The target is a bacterial cAMP-binding protein of the catabolite gene activator family: MKEITRIATFRDLSAQGRQRLESGALTYRFPPGKTIIEKGQDVSGAYFVLEGSLRVFTLLPGGKEATLYPIRPGETCVLAMNSLFNDLLYPAWVQTEEQPTTVAVVPGRLYRALFETEPVIQDLTVRTLSTLVFRLMAELDQVHACTVEQRLGNFLVVRASGKGEVRLTQQEIAGHIGTTREVVARLTSRMAARGLIATGRGKITLLQPTALVSPAGTEDCG

The starting design is an 86-residue minibinder: GGKEIAILEMLIFTFKMAKALFPIYYEARIKRNKKLIRDDPSVSDKRKEELRAQIVIDKRLNKEYDKLFTGIIKALEEALEAEKNQ

The binder's first helix lies along a largely hydrophobic site. Target helices supply Phe115, Leu129, Val133, Leu136 and Leu140, loops add Leu79, Leu88, Tyr90 and Pro91, and charged residues such as Lys39, Glu116 and Glu139 border them. All structures and outcomes here come from computer prediction, with nothing measured. Each mutant is compared with the template, the best design so far, and every edit is in the binder.

What happens with tryptophan in place of Leu11 and valine in place of Phe13? Predicted binding is much weaker. Trp11 trades the target's Val133 for Leu140. Phe13 spreads across the target's loops, including Leu79, Leu88 and Tyr90, whereas valine reaches only Pro91. Either edit could be responsible.

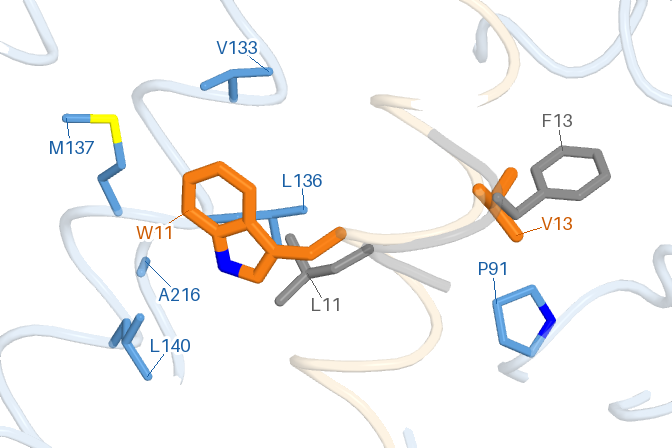
Valine in place of Phe13 and tryptophan in place of Leu11 near target Pro91, Val133 and Leu136, with the old binder laid onto the new pose (old side chains gray, new orange, target blue). Each close-up shows one of several predicted models, with close polar atoms joined by dashes; the discussion ignores those that don't recur across predictions.

How about alanine in place of Leu11 and phenylalanine in place of Ile24? Again, predicted binding weakens sharply. Alanine loses the target's Val133 and only grazes Leu136, probably leaving a hydrophobic gap. Phe24 keeps target Phe85, Arg112 and Phe115 but loses Glu116.

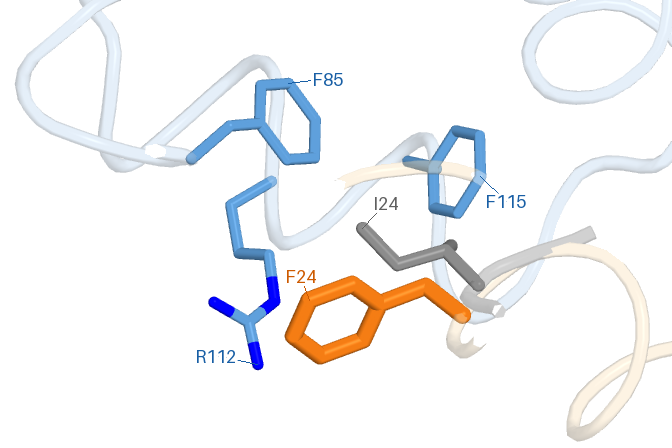
Phenylalanine in place of Ile24 beside target Phe85, Arg112 and Phe115, with the old binder laid onto the new pose.

What do threonine in place of Glu4 and phenylalanine in place of Ala18 do? Predicted binding is stronger, and this mutant becomes the template. Thr4 keeps the contact with target Leu140. Phe18 rests against target Leu129, which alanine hardly reaches, and binder Thr14 gains Leu129 and Val133. Added hydrophobic burial is a plausible cause, though the edits are not separated.

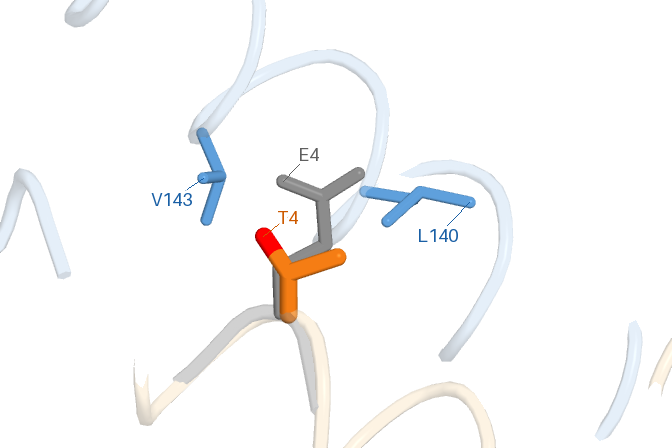
Threonine in place of Glu4 beside target Leu140 and Val143.

And glutamine in place of Met17, with alanine in place of Leu21? Predicted binding is about the same, so the template stays. Gln17 keeps the target's Leu79 and Leu129 while losing Met81, and Ala21 still meets Phe115. Neither original side chain seems essential.

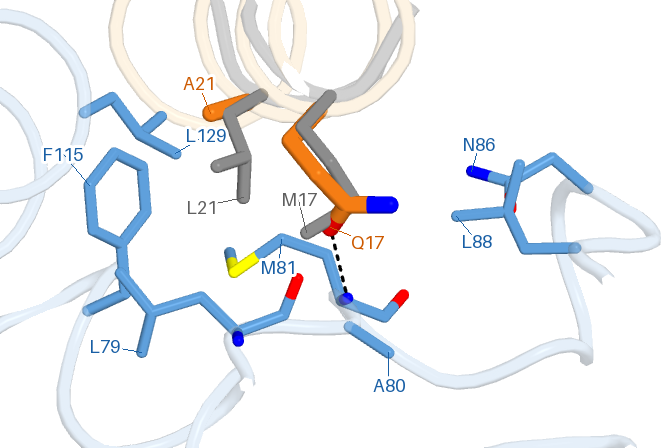
Glutamine in place of Met17 and alanine in place of Leu21 near target Leu79, Phe115 and Leu129.

Suppose those two edits come with alanine in place of Pro23? Predicted binding strengthens, and all three enter the template. Neither residue at 23 touches the target steadily, yet this edit alone distinguishes the mutant from the previous one. Proline lacks the backbone NH that helical hydrogen bonding needs, so alanine may give a more regular helix. Binder Glu9, Phe13 and Thr14 gain target Pro91, Val43 and Leu132 respectively, although Thr14 loses Val133.

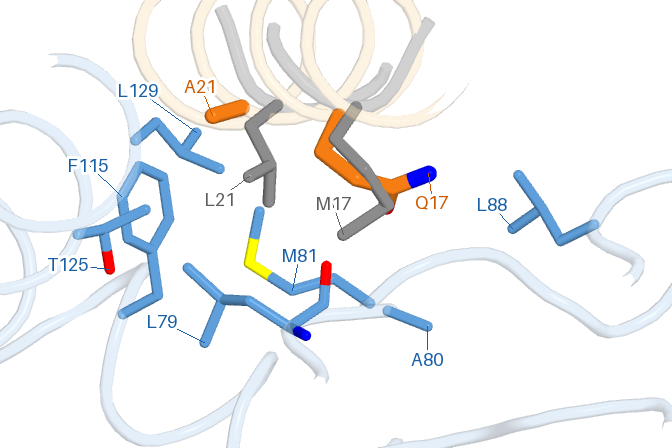
Glutamine in place of Met17 and alanine in place of Leu21 near target Leu79, Ala80 and Phe115.

What follows from valine in place of Thr14 and glutamate in place of Gln17? Predicted binding hardly moves. Valine, shaped like threonine, keeps the target's Leu129 and Leu132. Glu17 adds Leu88 and a hydrogen bond to the Met81 backbone, without evident benefit, and neither edit is kept.

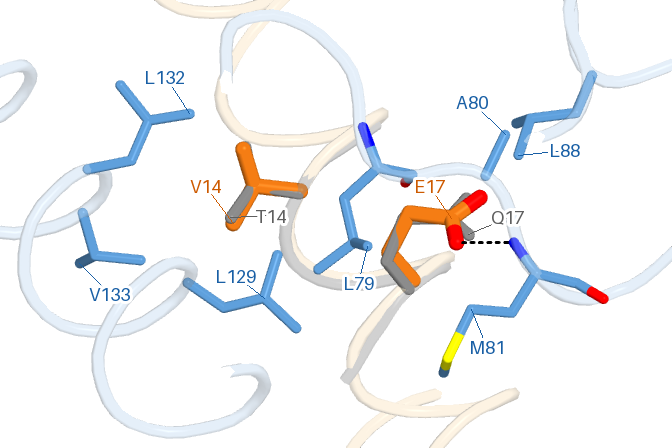
Glutamate in place of Gln17 and valine in place of Thr14 near target Met81, Leu88 and Leu132.

What if glutamate in place of Gln17 comes with glutamine in place of Leu11 and glycine in place of Arg32? The result is much weaker predicted binding. Gln11 loses the target's Val133, Gly32 loses arginine's hydrogen bond to the Glu116 backbone, and Glu17 shifts from Leu79 and Ala80 to Phe85. Since Glu17 is tolerated alongside Val14, the other two edits are likelier causes.

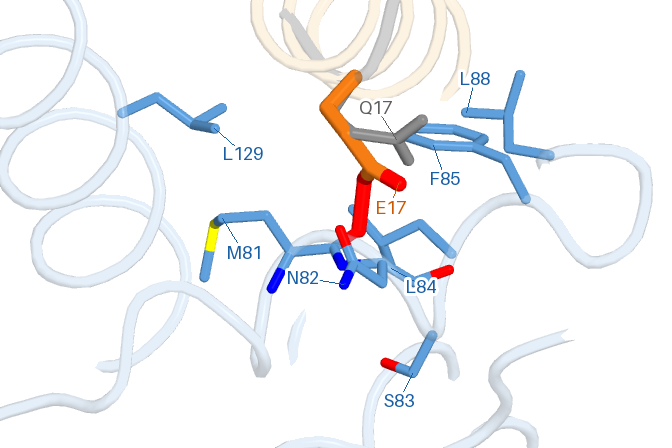
Glutamate in place of Gln17 near target Phe85 and Leu129, with the old binder laid onto the new pose.

How do isoleucine in place of Thr14 and asparagine in place of Gln17 fare? They leave predicted binding essentially unchanged and are dropped. Ile14 meets the same target leucines as threonine, while Asn17 hydrogen-bonds to the backbone of Leu79 and Ala80. Exposed loop backbone offers partners for a polar side chain, which may explain the tolerance at 17.

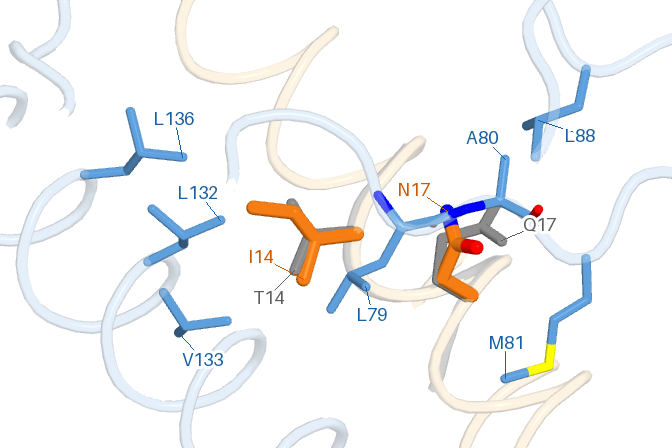
Asparagine in place of Gln17 and isoleucine in place of Thr14 near target Leu79, Ala80 and Leu132.

What about threonine in place of Phe13, leucine in place of Phe22 and valine in place of Ile24? Predicted binding falls steeply. Thr13 touches only the target's Asn82, abandoning the ring's partners Val43 and Leu88 through Pro91. Leu22 loses a faint touch on Val126, and Val24 exchanges Met81 and Arg112 for Phe85. The vacated loop patch is the leading suspect.

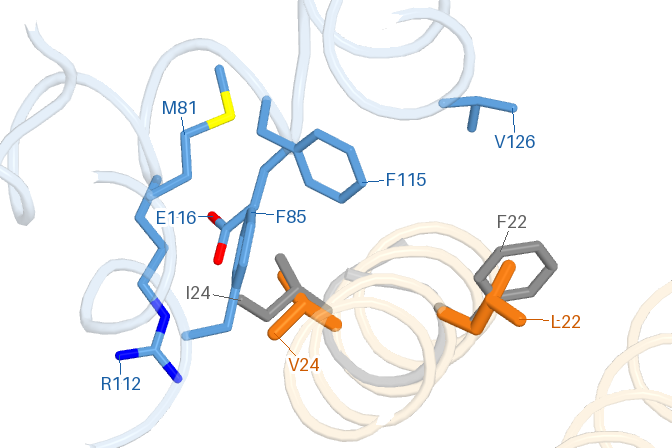
Valine in place of Ile24 and leucine in place of Phe22 near target Phe85, Phe115 and Val126.

Now serine in place of Ile7 and arginine in place of Ala21? Predicted binding is far weaker, and the binder cannot be placed reliably, so new contacts are unknown. In the template, Ile7 sits against target Leu136, Glu139 and Leu140, and Ala21 against Phe115. A small polar group at 7 and a long charged one at 21 could each disrupt this packing.

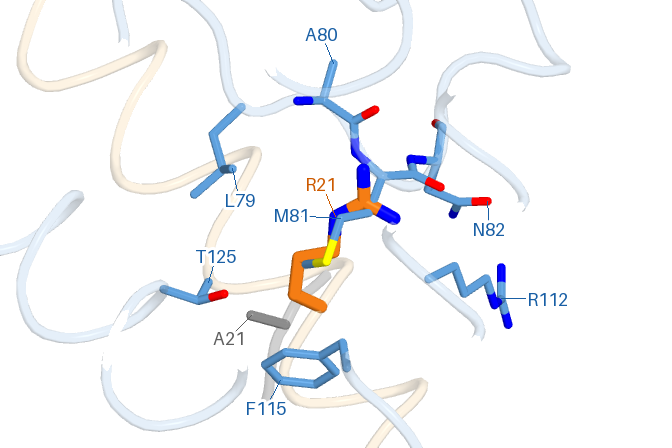
Arginine in place of Ala21 near target Met81, Arg112 and Phe115, with the mutant laid onto the template's pose.

What comes of asparagine in place of Phe13, tyrosine in place of Phe18 and valine in place of Ala21? Much weaker predicted binding comes of it. Asn13 hydrogen-bonds to target Asn82 but retains only Pro91 from the ring's patch. Tyr18 adds hydrogen bonding to Ser130, and Val21 adds Thr125. These gains apparently cannot replace the buried ring, though no edit is isolated.

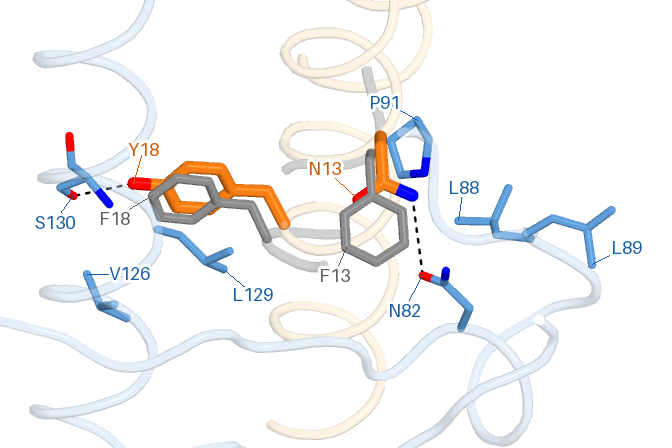
Asparagine in place of Phe13 and tyrosine in place of Phe18 near target Asn82, Pro91 and Ser130.

And with alanine in place of Phe13 and arginine in place of Ile24? Predicted binding is weaker. Ala13 keeps only the target's Pro91. Arg24 forms a salt bridge with Glu116 but lies near the like-charged Arg112, so attraction and repulsion may partly cancel.

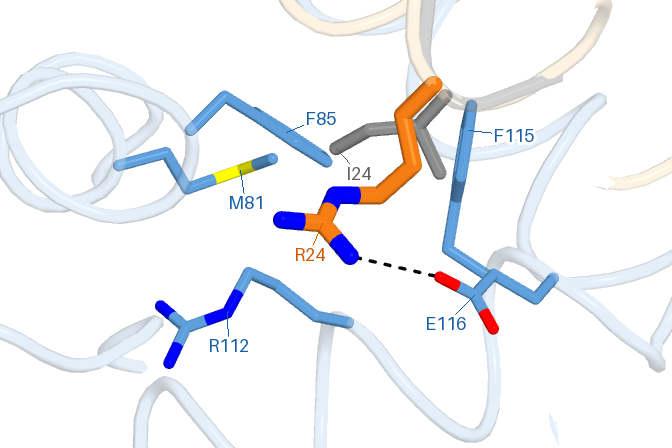
Arginine in place of Ile24 near target Arg112, Phe115 and Glu116.

What of serine in place of Glu9, serine in place of Ala20 and leucine in place of Ile24? Predicted binding holds level, and the template stands. Ser9 gives up the salt bridge to target Lys39, position 20 remains peripheral, and Leu24 keeps Arg112, Phe115 and Glu116. That salt bridge looks dispensable.

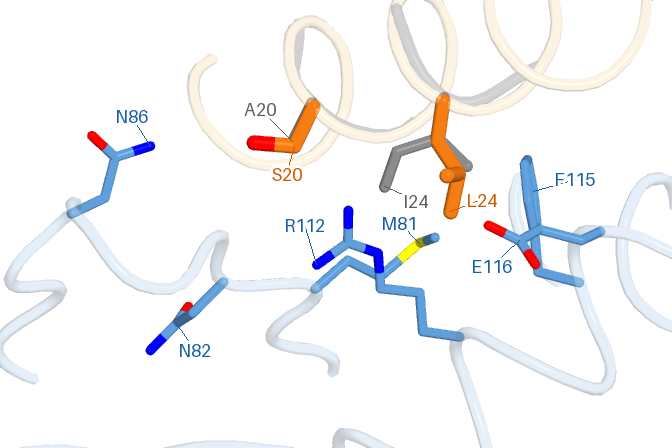
Leucine in place of Ile24 and serine in place of Ala20 near target Met81, Arg112 and Phe115.

Where do lysine in place of Glu9 and phenylalanine in place of Leu11 lead? To similar predicted binding, so neither is adopted. Lys9 puts a like charge beside target Lys39. Phe11 retains Val133 and Leu136 and adds Met137. Position 11 seems to accept a ring that still covers Val133, although opposing effects could be cancelling.

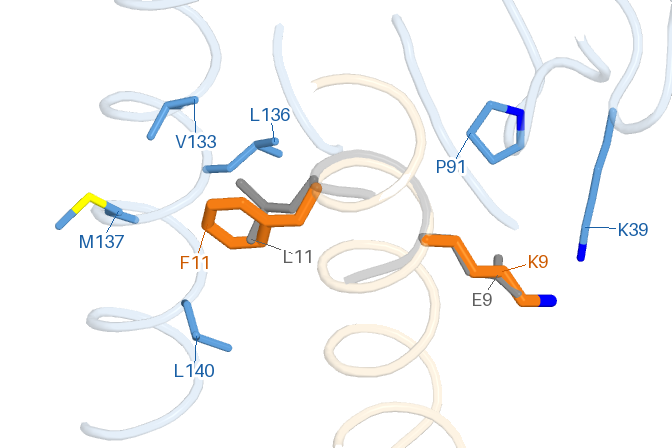
Phenylalanine in place of Leu11 and lysine in place of Glu9 near target Lys39, Val133 and Met137.

What happens with isoleucine in place of Lys3 and histidine in place of Tyr25? Predicted binding shows no real change, and the template remains. Ile3 loses the salt bridge to target Glu139 and the hydrogen bond to the Thr67 backbone, but keeps Ala66 and Val143 and reaches Leu60, perhaps in compensation. His25 keeps Phe115 and loses Gln122.

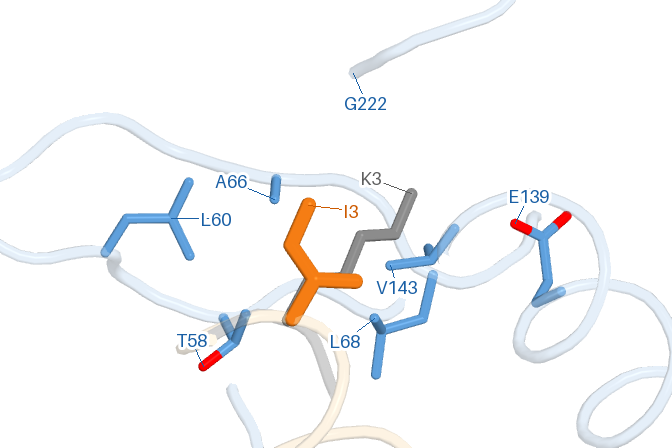
Isoleucine in place of Lys3 near target Leu60, Ala66 and Val143.

How about methionine in place of Lys3, valine in place of Leu11 and methionine in place of Ile24? This mutant has weaker predicted binding. Met3 retains only target Leu68 and Val143, Met24 loses Glu116, and the shorter Val11 misses Val133. That last loss recurs in weaker mutants, suggesting it matters.

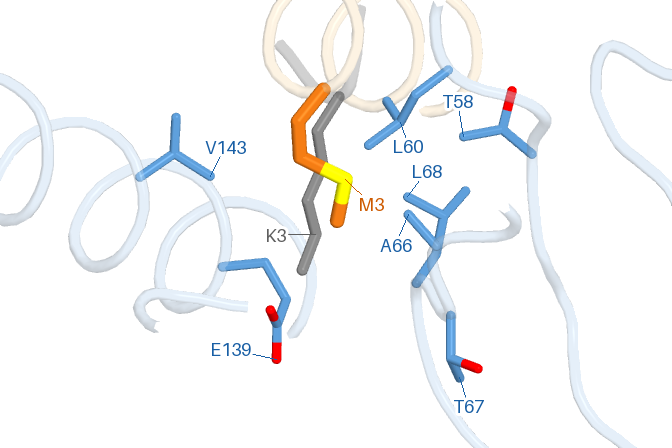
Methionine in place of Lys3 near target Leu68, Glu139 and Val143.

What do phenylalanine in place of Gln17 and alanine in place of Phe18 bring? Predicted binding weakens. Phe17 contacts target Leu79, Met81 and Leu129, but Ala18 loses Ser130 and scarcely reaches Leu129. A ring at 17 apparently cannot substitute for one at 18.

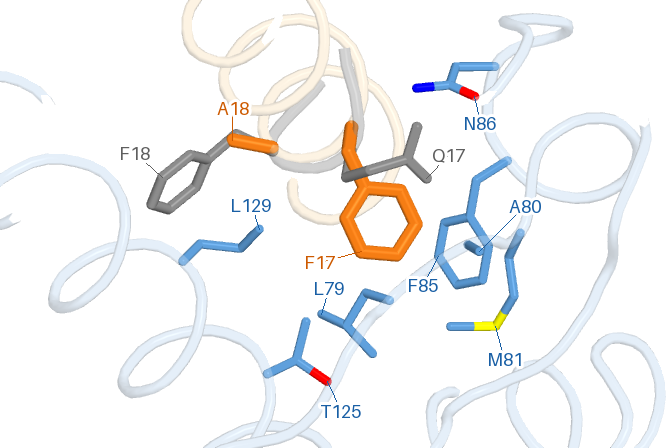
Phenylalanine in place of Gln17 and alanine in place of Phe18 near target Leu79, Met81 and Leu129.

And lysine in place of Ile7 with glutamate in place of Leu11? Predicted binding is far weaker, with no trustworthy arrangement of the complex. Both original residues lie against target Leu136, and burying charges on that hydrophobic surface is probably costly.

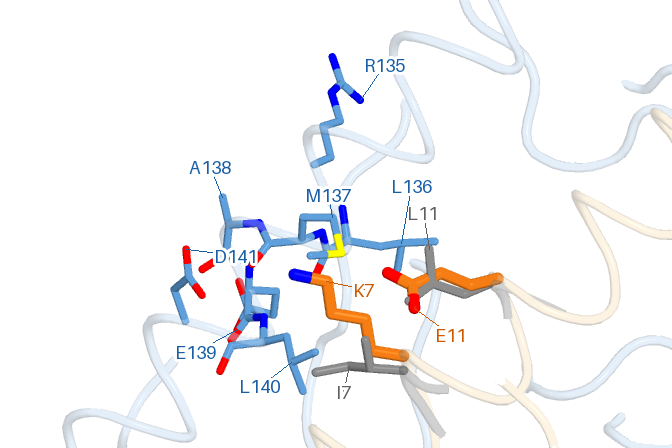
Lysine in place of Ile7 and glutamate in place of Leu11 near target Leu136 and Leu140, with the mutant laid onto the template's pose.

The best design overall carries Thr4, Gln17, Phe18, Ala21 and Ala23. Its interface is confidently modelled, and its predicted binding is much stronger than the starting design's: GGKTIAILEMLIFTFKQFKAAFAIYYEARIKRNKKLIRDDPSVSDKRKEELRAQIVIDKRLNKEYDKLFTGIIKALEEALEAEKNQ

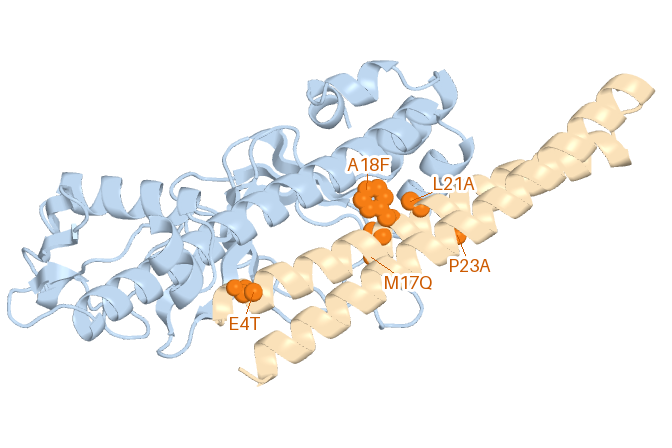
The whole final complex, with the target pale blue, the binder pale orange and side chains that differ from the start as orange spheres.

So what does this target want? The predictions favor a proline-free stretch of helix with a hydrophobic face: isoleucine at 7 against target Leu136 and Leu140, leucine or phenylalanine at 11 covering Val133, phenylalanine at 13 across the loop from Leu88 to Pro91, and phenylalanine at 18 on Leu129. Position 14 accepts threonine, valine or isoleucine, 17 accepts polar side chains, alanine suffices at 21, and isoleucine or leucine suits 24. The salt bridges from 3 and 9 appear optional. Since these edits come in combinations, the warnings are inferences: avoid polar or charged residues at 7 and 11, tryptophan or small residues at 11, and shrinking the rings at 13 and 18.